# Nanobody mutations against a DUF3617 family protein

The target was a DUF3617 family protein: MLFTLTVLAAAGLSPPNEPLAGQLRAAIWSDLQLNTLIGNGNLLGSLWYNAGQVDAKAPDLHILDMACSNNREGHRCSFTLLRDGGPRMAFNEVAPDRLACKAQFVRREQSGEWIVKHRPPRGSGHTRTDMKCKAVSAS

The starting nanobody, numbered sequentially rather than by an antibody scheme: QVQLQESGGGLVQAGGSLRLSCVASGRSISDLSMVWFRQAPGKERKFVAAIYKTLILYAESVKGRFTISRDNAKNTVHLQMNSLKPEDTAVYYCHSYDIKNNEHYWGKGTQVTVSS

Backbone model:
């Protein structure tokens, strides 16, 4: 039974090969760290990432179910952010343990490193992340 | 509710050093992410360095040359810039981010010019 592959294949998505998957996961981690520091548009991702930062014991964090399609800019992917141990509080807000996310990945011009695409600021600010996440229920 | 004032910019020859400071008022910086951005003419503001609690992050282009630090007693964050290059020429902005309230505060910027 190929439950995840059937859904992803209908959307034109497939799991990336392992070398690419590792590079894209690294890009996701870097963008989550950056969003924590600058607030570039993914508040749910920041809450998820920092839920263990309220005490000395961070929960295990996982990037799961990555599936991608190719486009002119690089890779457009969906993935799940999961924290073991269920929902927790971060910054007096409920930090969900499971997020469904999408992001466009592009190559950094100088190094060729894969990064999450950033979009121009709206108004007077800094760039915004293309990573968009929403909370999903764990069944 | 947070006011930020940068200082320490100026003109320097390539290979030289500058130390930028950003003084915050209105709140303690210990509760905020303190960030340096820079903007060259005609370009977007780009991340340079940030400090939040024990987390420090640098842009790849400045790693090994720039050092961010903070002095909580003076409510001040610093950017020590060594081995400056002409491509470091920009207006440098202090920024604070309050993740709890999703609020952003910006300084007015300080010019750094690196001559070749």
């Amino acid at each position: 039974m190929l439950f995840t592959l059937t859904v992803l294949a209908a959307a034109g998505l497939s799991p990336p090969n392992e070398p690419l998957a590792g590079q894209l996961r690294a890009a996701i981690w870097s963008d989550l760290q950056l969003n924590t520091l600058i607030g570039n548009g993914n508040l749910l991702g920041s809450l998820w990432y920092n839920a263990g930062q309220v005490d000395a014991k961070a929960p295990d964090l996982h990037i799961l179910d990555m599936a991608c399609s190719n486009n002119r800019e690089g890779h457009r992917c969906s993935f799940t952010l999961l924290r073991d141990g269920g929902p927790r509080m971060a910054f007096n807000e409920v930090a969900p343990d499971r997020l469904a996310c999408k992001a466009q990945f592009v190559r950094r011009e100088q190094s060729g490193e894969w990064i999450v695409k950033h979009r121009p600021p709206r108004g007077s600010g800094h760039t915004r992340t293309d990573m968009k996440c929403k909370a999903v229920s764990a069944s | 509710q947070v006011q930020l004032q940068e200082s320490g910019g100026g003109l320097v020859q390539a290979g030289g050093s500058l130390r930028l400071s950003c003084v915050a008022s209105g709140r303690s910086i210990s509760d905020l992410s303190m960030v340096w951005f820079r903007q060259a003419p005609g370009k977007e503001r780009k991340f340079v360095a940030a400090i939040y609690k024990t987390l420090i992050l640098y842009a790849e282009s400045v790693k090994g040359r720039f050092t961010i630090s903070r002095d909580n007693a003076k409510n001040t964050v610093h950017l020590q810039m060594n081995s400056l290059k002409p491509e470091d020429t920009a207006v440098y902005y202090c920024h604070s981010y309050d993740i709890k309230n999703n609020e952003h505060y910006w300084g007015k910027g300080t010019q750094v010019t690196v001559s070749s």

All structures and binding outcomes here were computed, and none was measured experimentally.

## CDR3 and the target surface around T36 and I38

The first mutant, I99→P in CDR3, had lower predicted affinity than the starting design. I99 had rested against target T36 and F91. Proline reached only F91, and binder Y97 also lost touch with T36, suggesting that the short, rigid ring fitted the loop poorly.

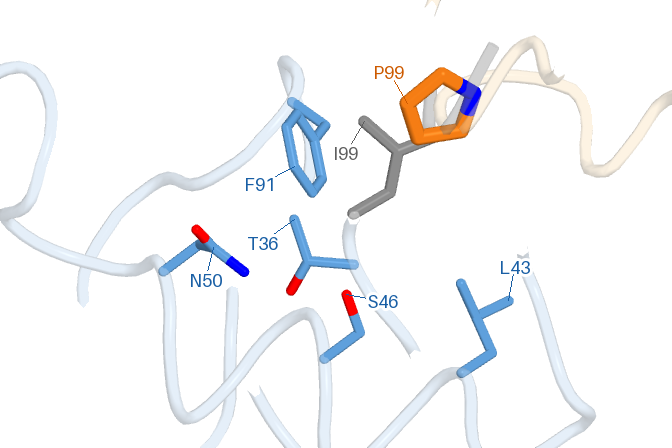
I99→P near target T36 and F91, with the old side chain in gray, the new one in orange and target residues in blue. The close-ups each come from a single predicted structure, whose polar contacts are dashed; the text follows the consensus of the predictions, so the two can differ.

Y97→R was predicted to destabilize the complex severely. The tyrosine had lain across target T36, L37, I38 and G39. Arginine hydrogen-bonded to the backbone of N35 and T36 but packed against only I38 and G39, while binder H95, H104 and W106 all lost contacts. The new polar bonds apparently could not replace a broad aromatic face.

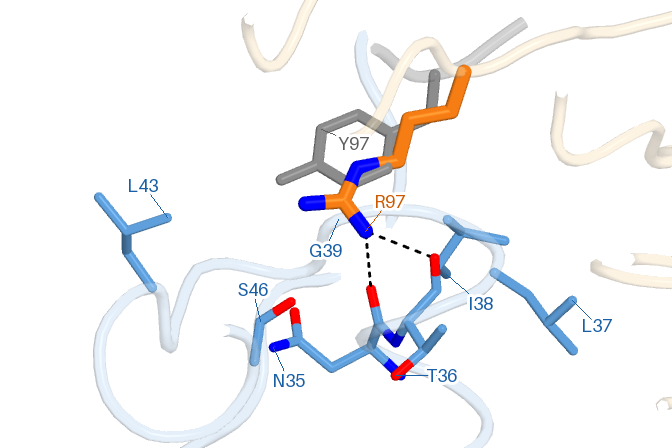
Y97→R beside the target stretch from N35 to G39.

With I99→T, predicted binding was reduced. Threonine kept target F91 but gave up T36, although binder L55 gained a contact with target Q33. Threonine branches like isoleucine, so its smaller size or its polarity was the likely problem.

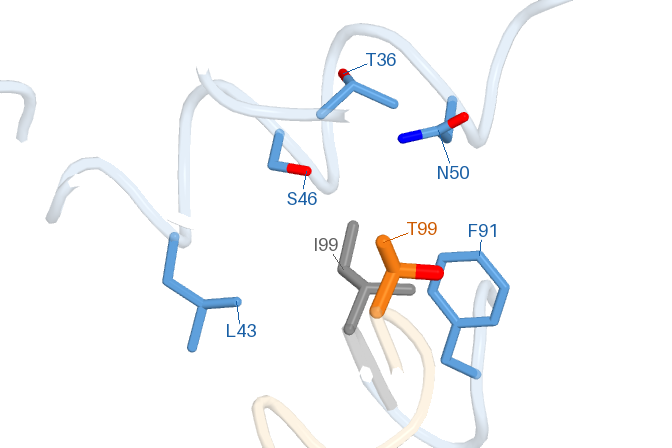
I99→T with target T36, L43 and F91.

The predicted effect of I99→F was also negative. Phenylalanine retained target T36 and F91 and added N50, and binder H104 picked up target H126. These contacts did not explain the decline, though the ring may have been an awkward shape for the site.

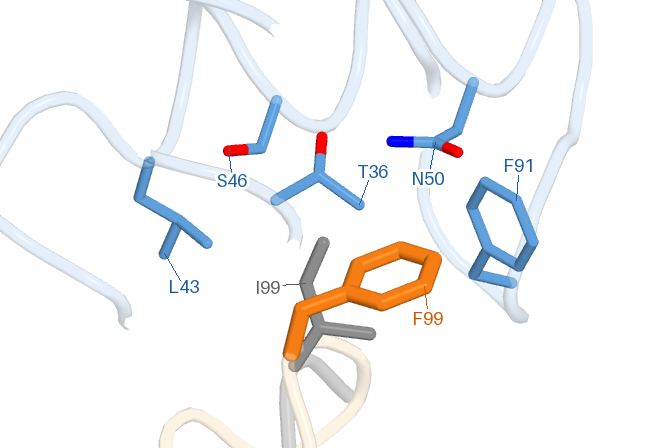
I99→F among target T36, N50 and F91.

Predicted affinity rose with H95→F, and this mutant replaced the starting design as the current lead. Phenylalanine touched target I38 and H126, just as histidine had. Elsewhere, binder L55 gained target Q33, and binder H104 stopped packing against target G39. A plausible explanation was that a nonpolar ring of similar size suited the greasy I38 side chain better, since histidine has polar nitrogens that are costly to bury.

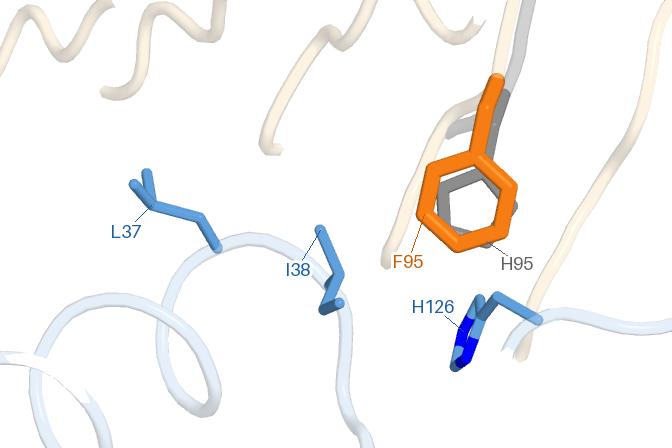
H95→F next to target I38 and H126.

## The CDRs around target L37

A50→F, made in CDR2 with F95 carried forward, sharply reduced predicted binding. Alanine's methyl group had sat directly against target L37. The mutant could not be placed reliably on the target, so it offered no contacts to compare, but a phenyl ring probably needed more room than the site had.

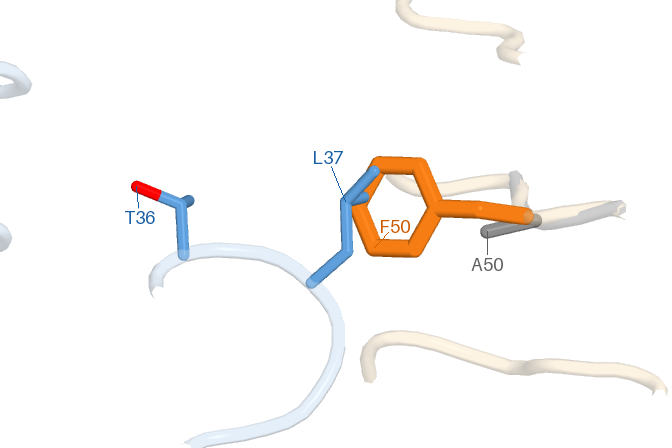
A50→F laid onto the earlier design's pose, near target T36 and L37.

L57→M, also in CDR2, was predicted to stabilize the complex. In the current lead, leucine had contacted target Q33 and L37. Methionine kept these and extended to S30 and L34, presumably because its longer, flexible chain could follow the helical surface. The current lead now carried both H95→F and L57→M.

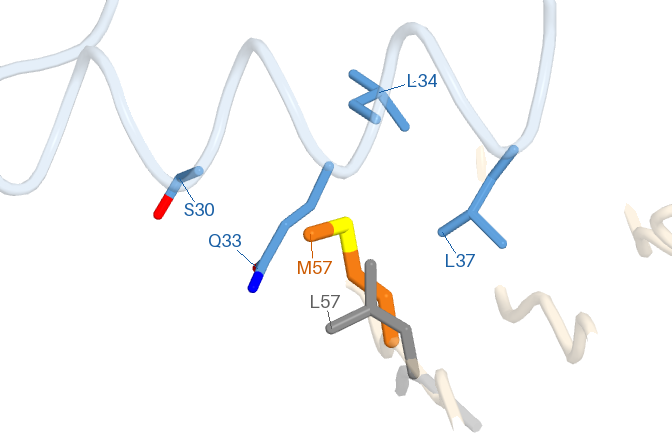
L57→M alongside target S30, Q33, L34 and L37.

Predicted affinity fell steeply with Y97→M. Methionine held on to target I38 and G39 but lost T36 and L37, and binder H104 lost its hydrogen bonds to the backbone of target I38 and G39. Together with the arginine mutant, this suggested that the tyrosine both covered the end of the helix and supported neighboring CDR3 contacts.

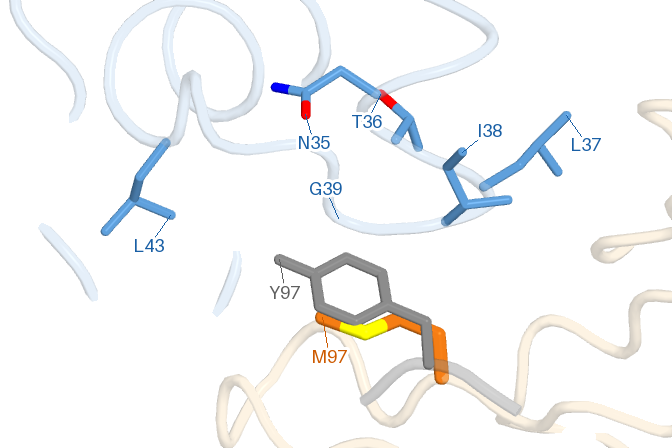
Y97→M with target T36, L37, I38 and G39.

In CDR1, S33→Y had a strongly negative predicted effect. Serine had nestled against target L37 and hydrogen-bonded to its backbone. No trustworthy bound arrangement emerged for the mutant. Tyrosine also has a hydroxyl, but its ring likely crowded the helix and put that group too far out to make the same bond.

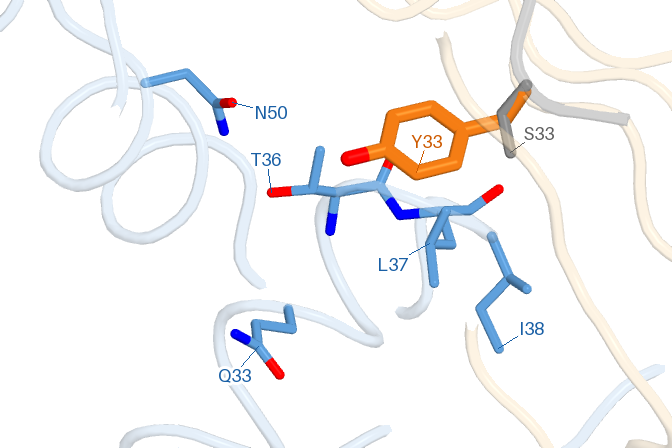
S33→Y superimposed on the earlier design's pose, with target T36, L37 and I38.

## Target F91 and the rim of the interface

I99→T, now tried alongside F95 and M57, gave much lower predicted affinity than the current lead. Threonine still touched target F91, but traded isoleucine's packing against T36 for a hydrogen bond to that residue's backbone. As with arginine at binder position 97, a polar bond seemed a poor exchange for nonpolar fit.

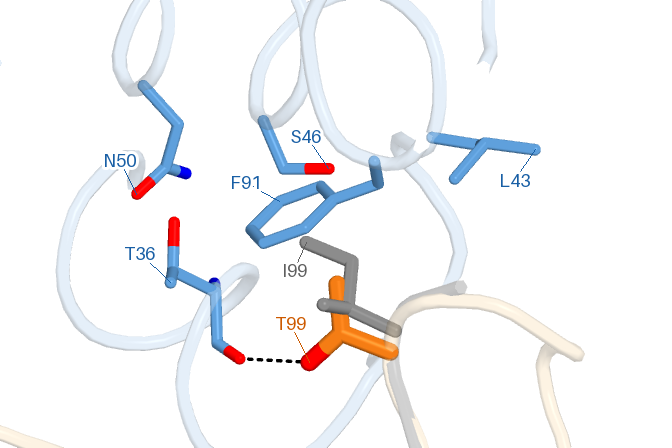
I99→T in the vicinity of target T36 and F91.

Y52→F in CDR2 left predicted binding essentially unchanged and was not kept. Either ring lay against target T36 and F91, which implied that the hydroxyl contributed little.

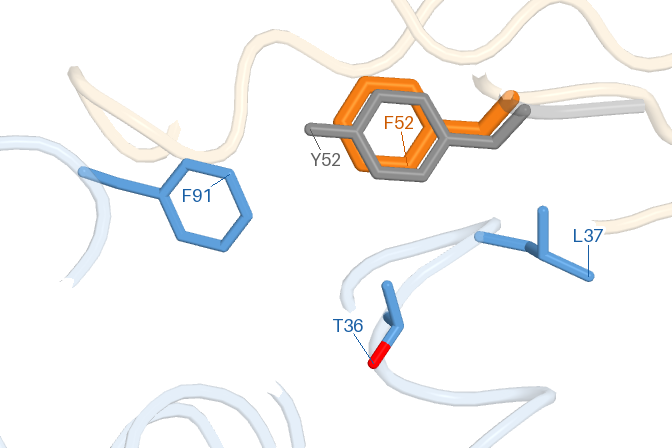
Y52→F near target T36, L37 and F91.

The predicted effect of S28→T in CDR1 was about neutral, so the current lead kept serine. Neither residue made a lasting contact with the target, and a new contact between binder H104 and target H126 brought no evident benefit.

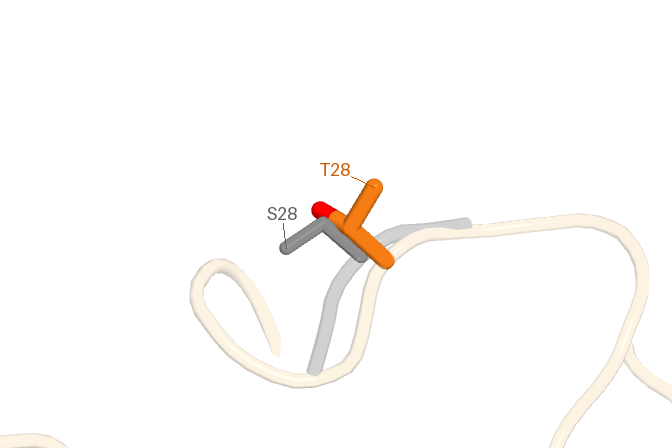
S28→T, with no target residue close enough to be drawn.

Predicted affinity held roughly steady with K100→R, which was likewise not carried forward. Lysine and arginine, both long and positively charged, each leaned on target F91. Binder Y52 lost target F91 and binder I99 lost target T36, a reminder that a missing contact does not always carry a predicted cost.

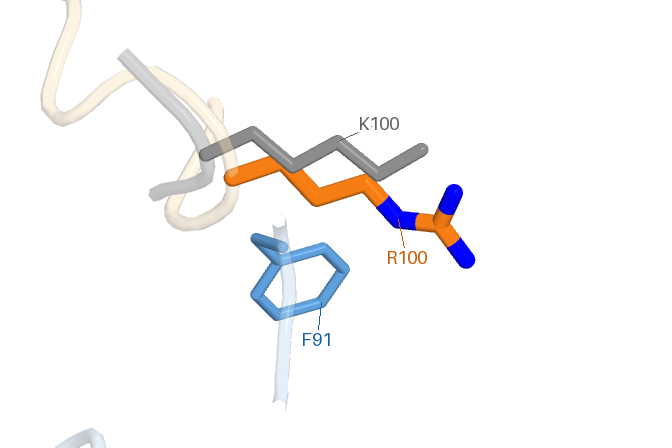
K100→R beside target F91.

## CDR3 against target H126 and F91

F95→W was predicted to destabilize the complex greatly. Tryptophan kept target I38 but lost H126. Binder F37 parted from target I38, binder Y97 parted from target T36, and binder H104 lost its backbone hydrogen bond to I38. A new contact between binder E60 and target R108 did not compensate. The bulkier indole probably pushed the surrounding interface out of place.

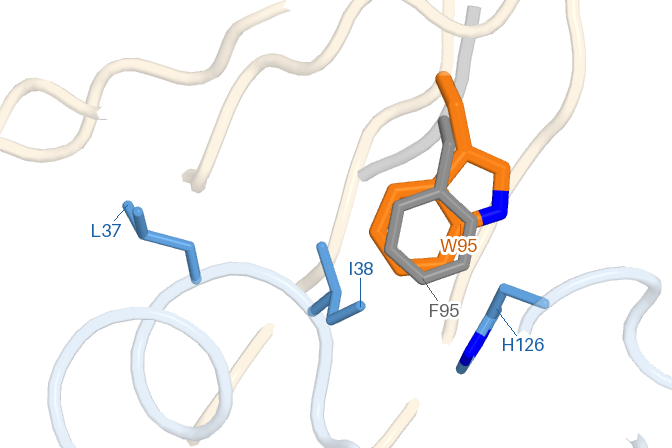
F95→W with target L37, I38 and H126.

I99→V lowered predicted affinity. Valine, one carbon smaller than isoleucine, touched target F91 but no longer T36. Being nonpolar and branched was apparently not enough without isoleucine's reach.

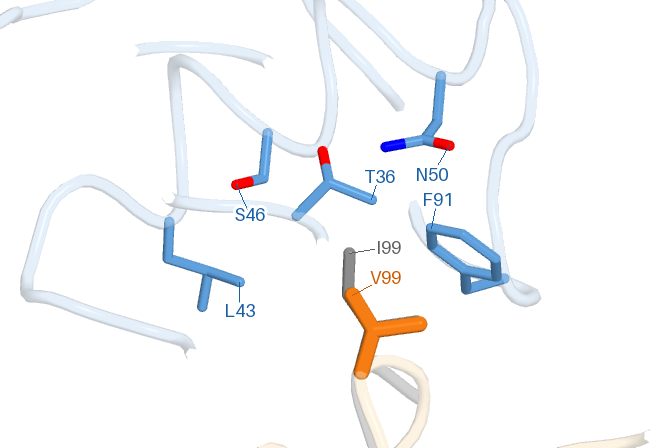
I99→V near target T36, L43 and F91.

When I99→P was repeated on the current lead, predicted binding was greatly reduced. Proline again kept target F91 and lost T36. This time binder Y52 also came away from target F91, and binder H104 lost its hydrogen bond to the backbone of target G39, perhaps because proline constrained the loop's shape.

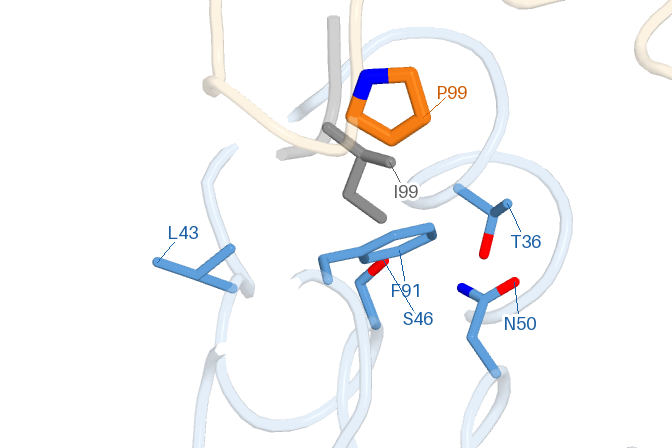
I99→P shown with target T36, N50 and F91.

## The interface as a whole

The best design combined H95→F and L57→M: QVQLQESGGGLVQAGGSLRLSCVASGRSISDLSMVWFRQAPGKERKFVAAIYKTLIMYAESVKGRFTISRDNAKNTVHLQMNSLKPEDTAVYYCFSYDIKNNEHYWGKGTQVTVSS

Its predicted affinity was much higher than that of the starting nanobody, although confidence in the modelled interface was only moderate.

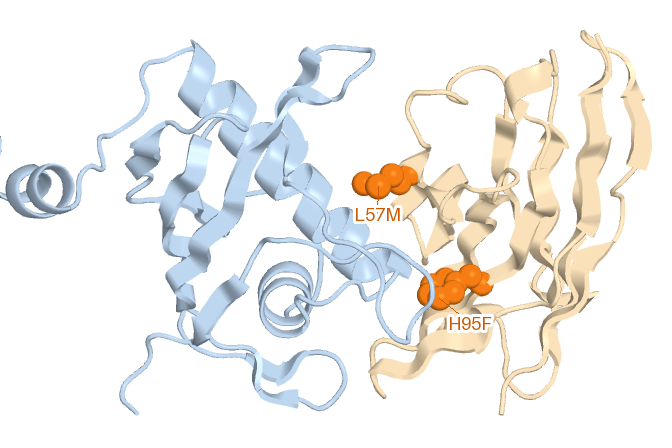
The whole final complex, with the target in pale blue, the binder in pale orange and the mutated side chains F95 and M57 as orange spheres.

The predictions favored a closely fitted, largely nonpolar surface around target L37 and I38. At binder position 95, facing target I38 and H126, they preferred phenylalanine to the more polar histidine or the larger tryptophan. At binder 57, flexible methionine was preferred to leucine along the target helix. Binder 97 did best with its aromatic tyrosine, and 99 with isoleucine against target T36 and F91.

Small binder residues were favored at 33 and 50, next to target L37, and binder S33 and H104 supplied hydrogen bonds to the target backbone. Binder V35, F37, F47, L55 and W106 also lined the interface, but their preferences, like those of H104, went untested. Conservative mutations at binder 28, 52 and 100 made little predicted difference.

The predictions argued against large rings at binder 33 and 50, tryptophan at 95, flexible chains in place of Y97, and smaller, polar or aromatic replacements for I99, even when a mutation offered a new hydrogen bond or an extra contact.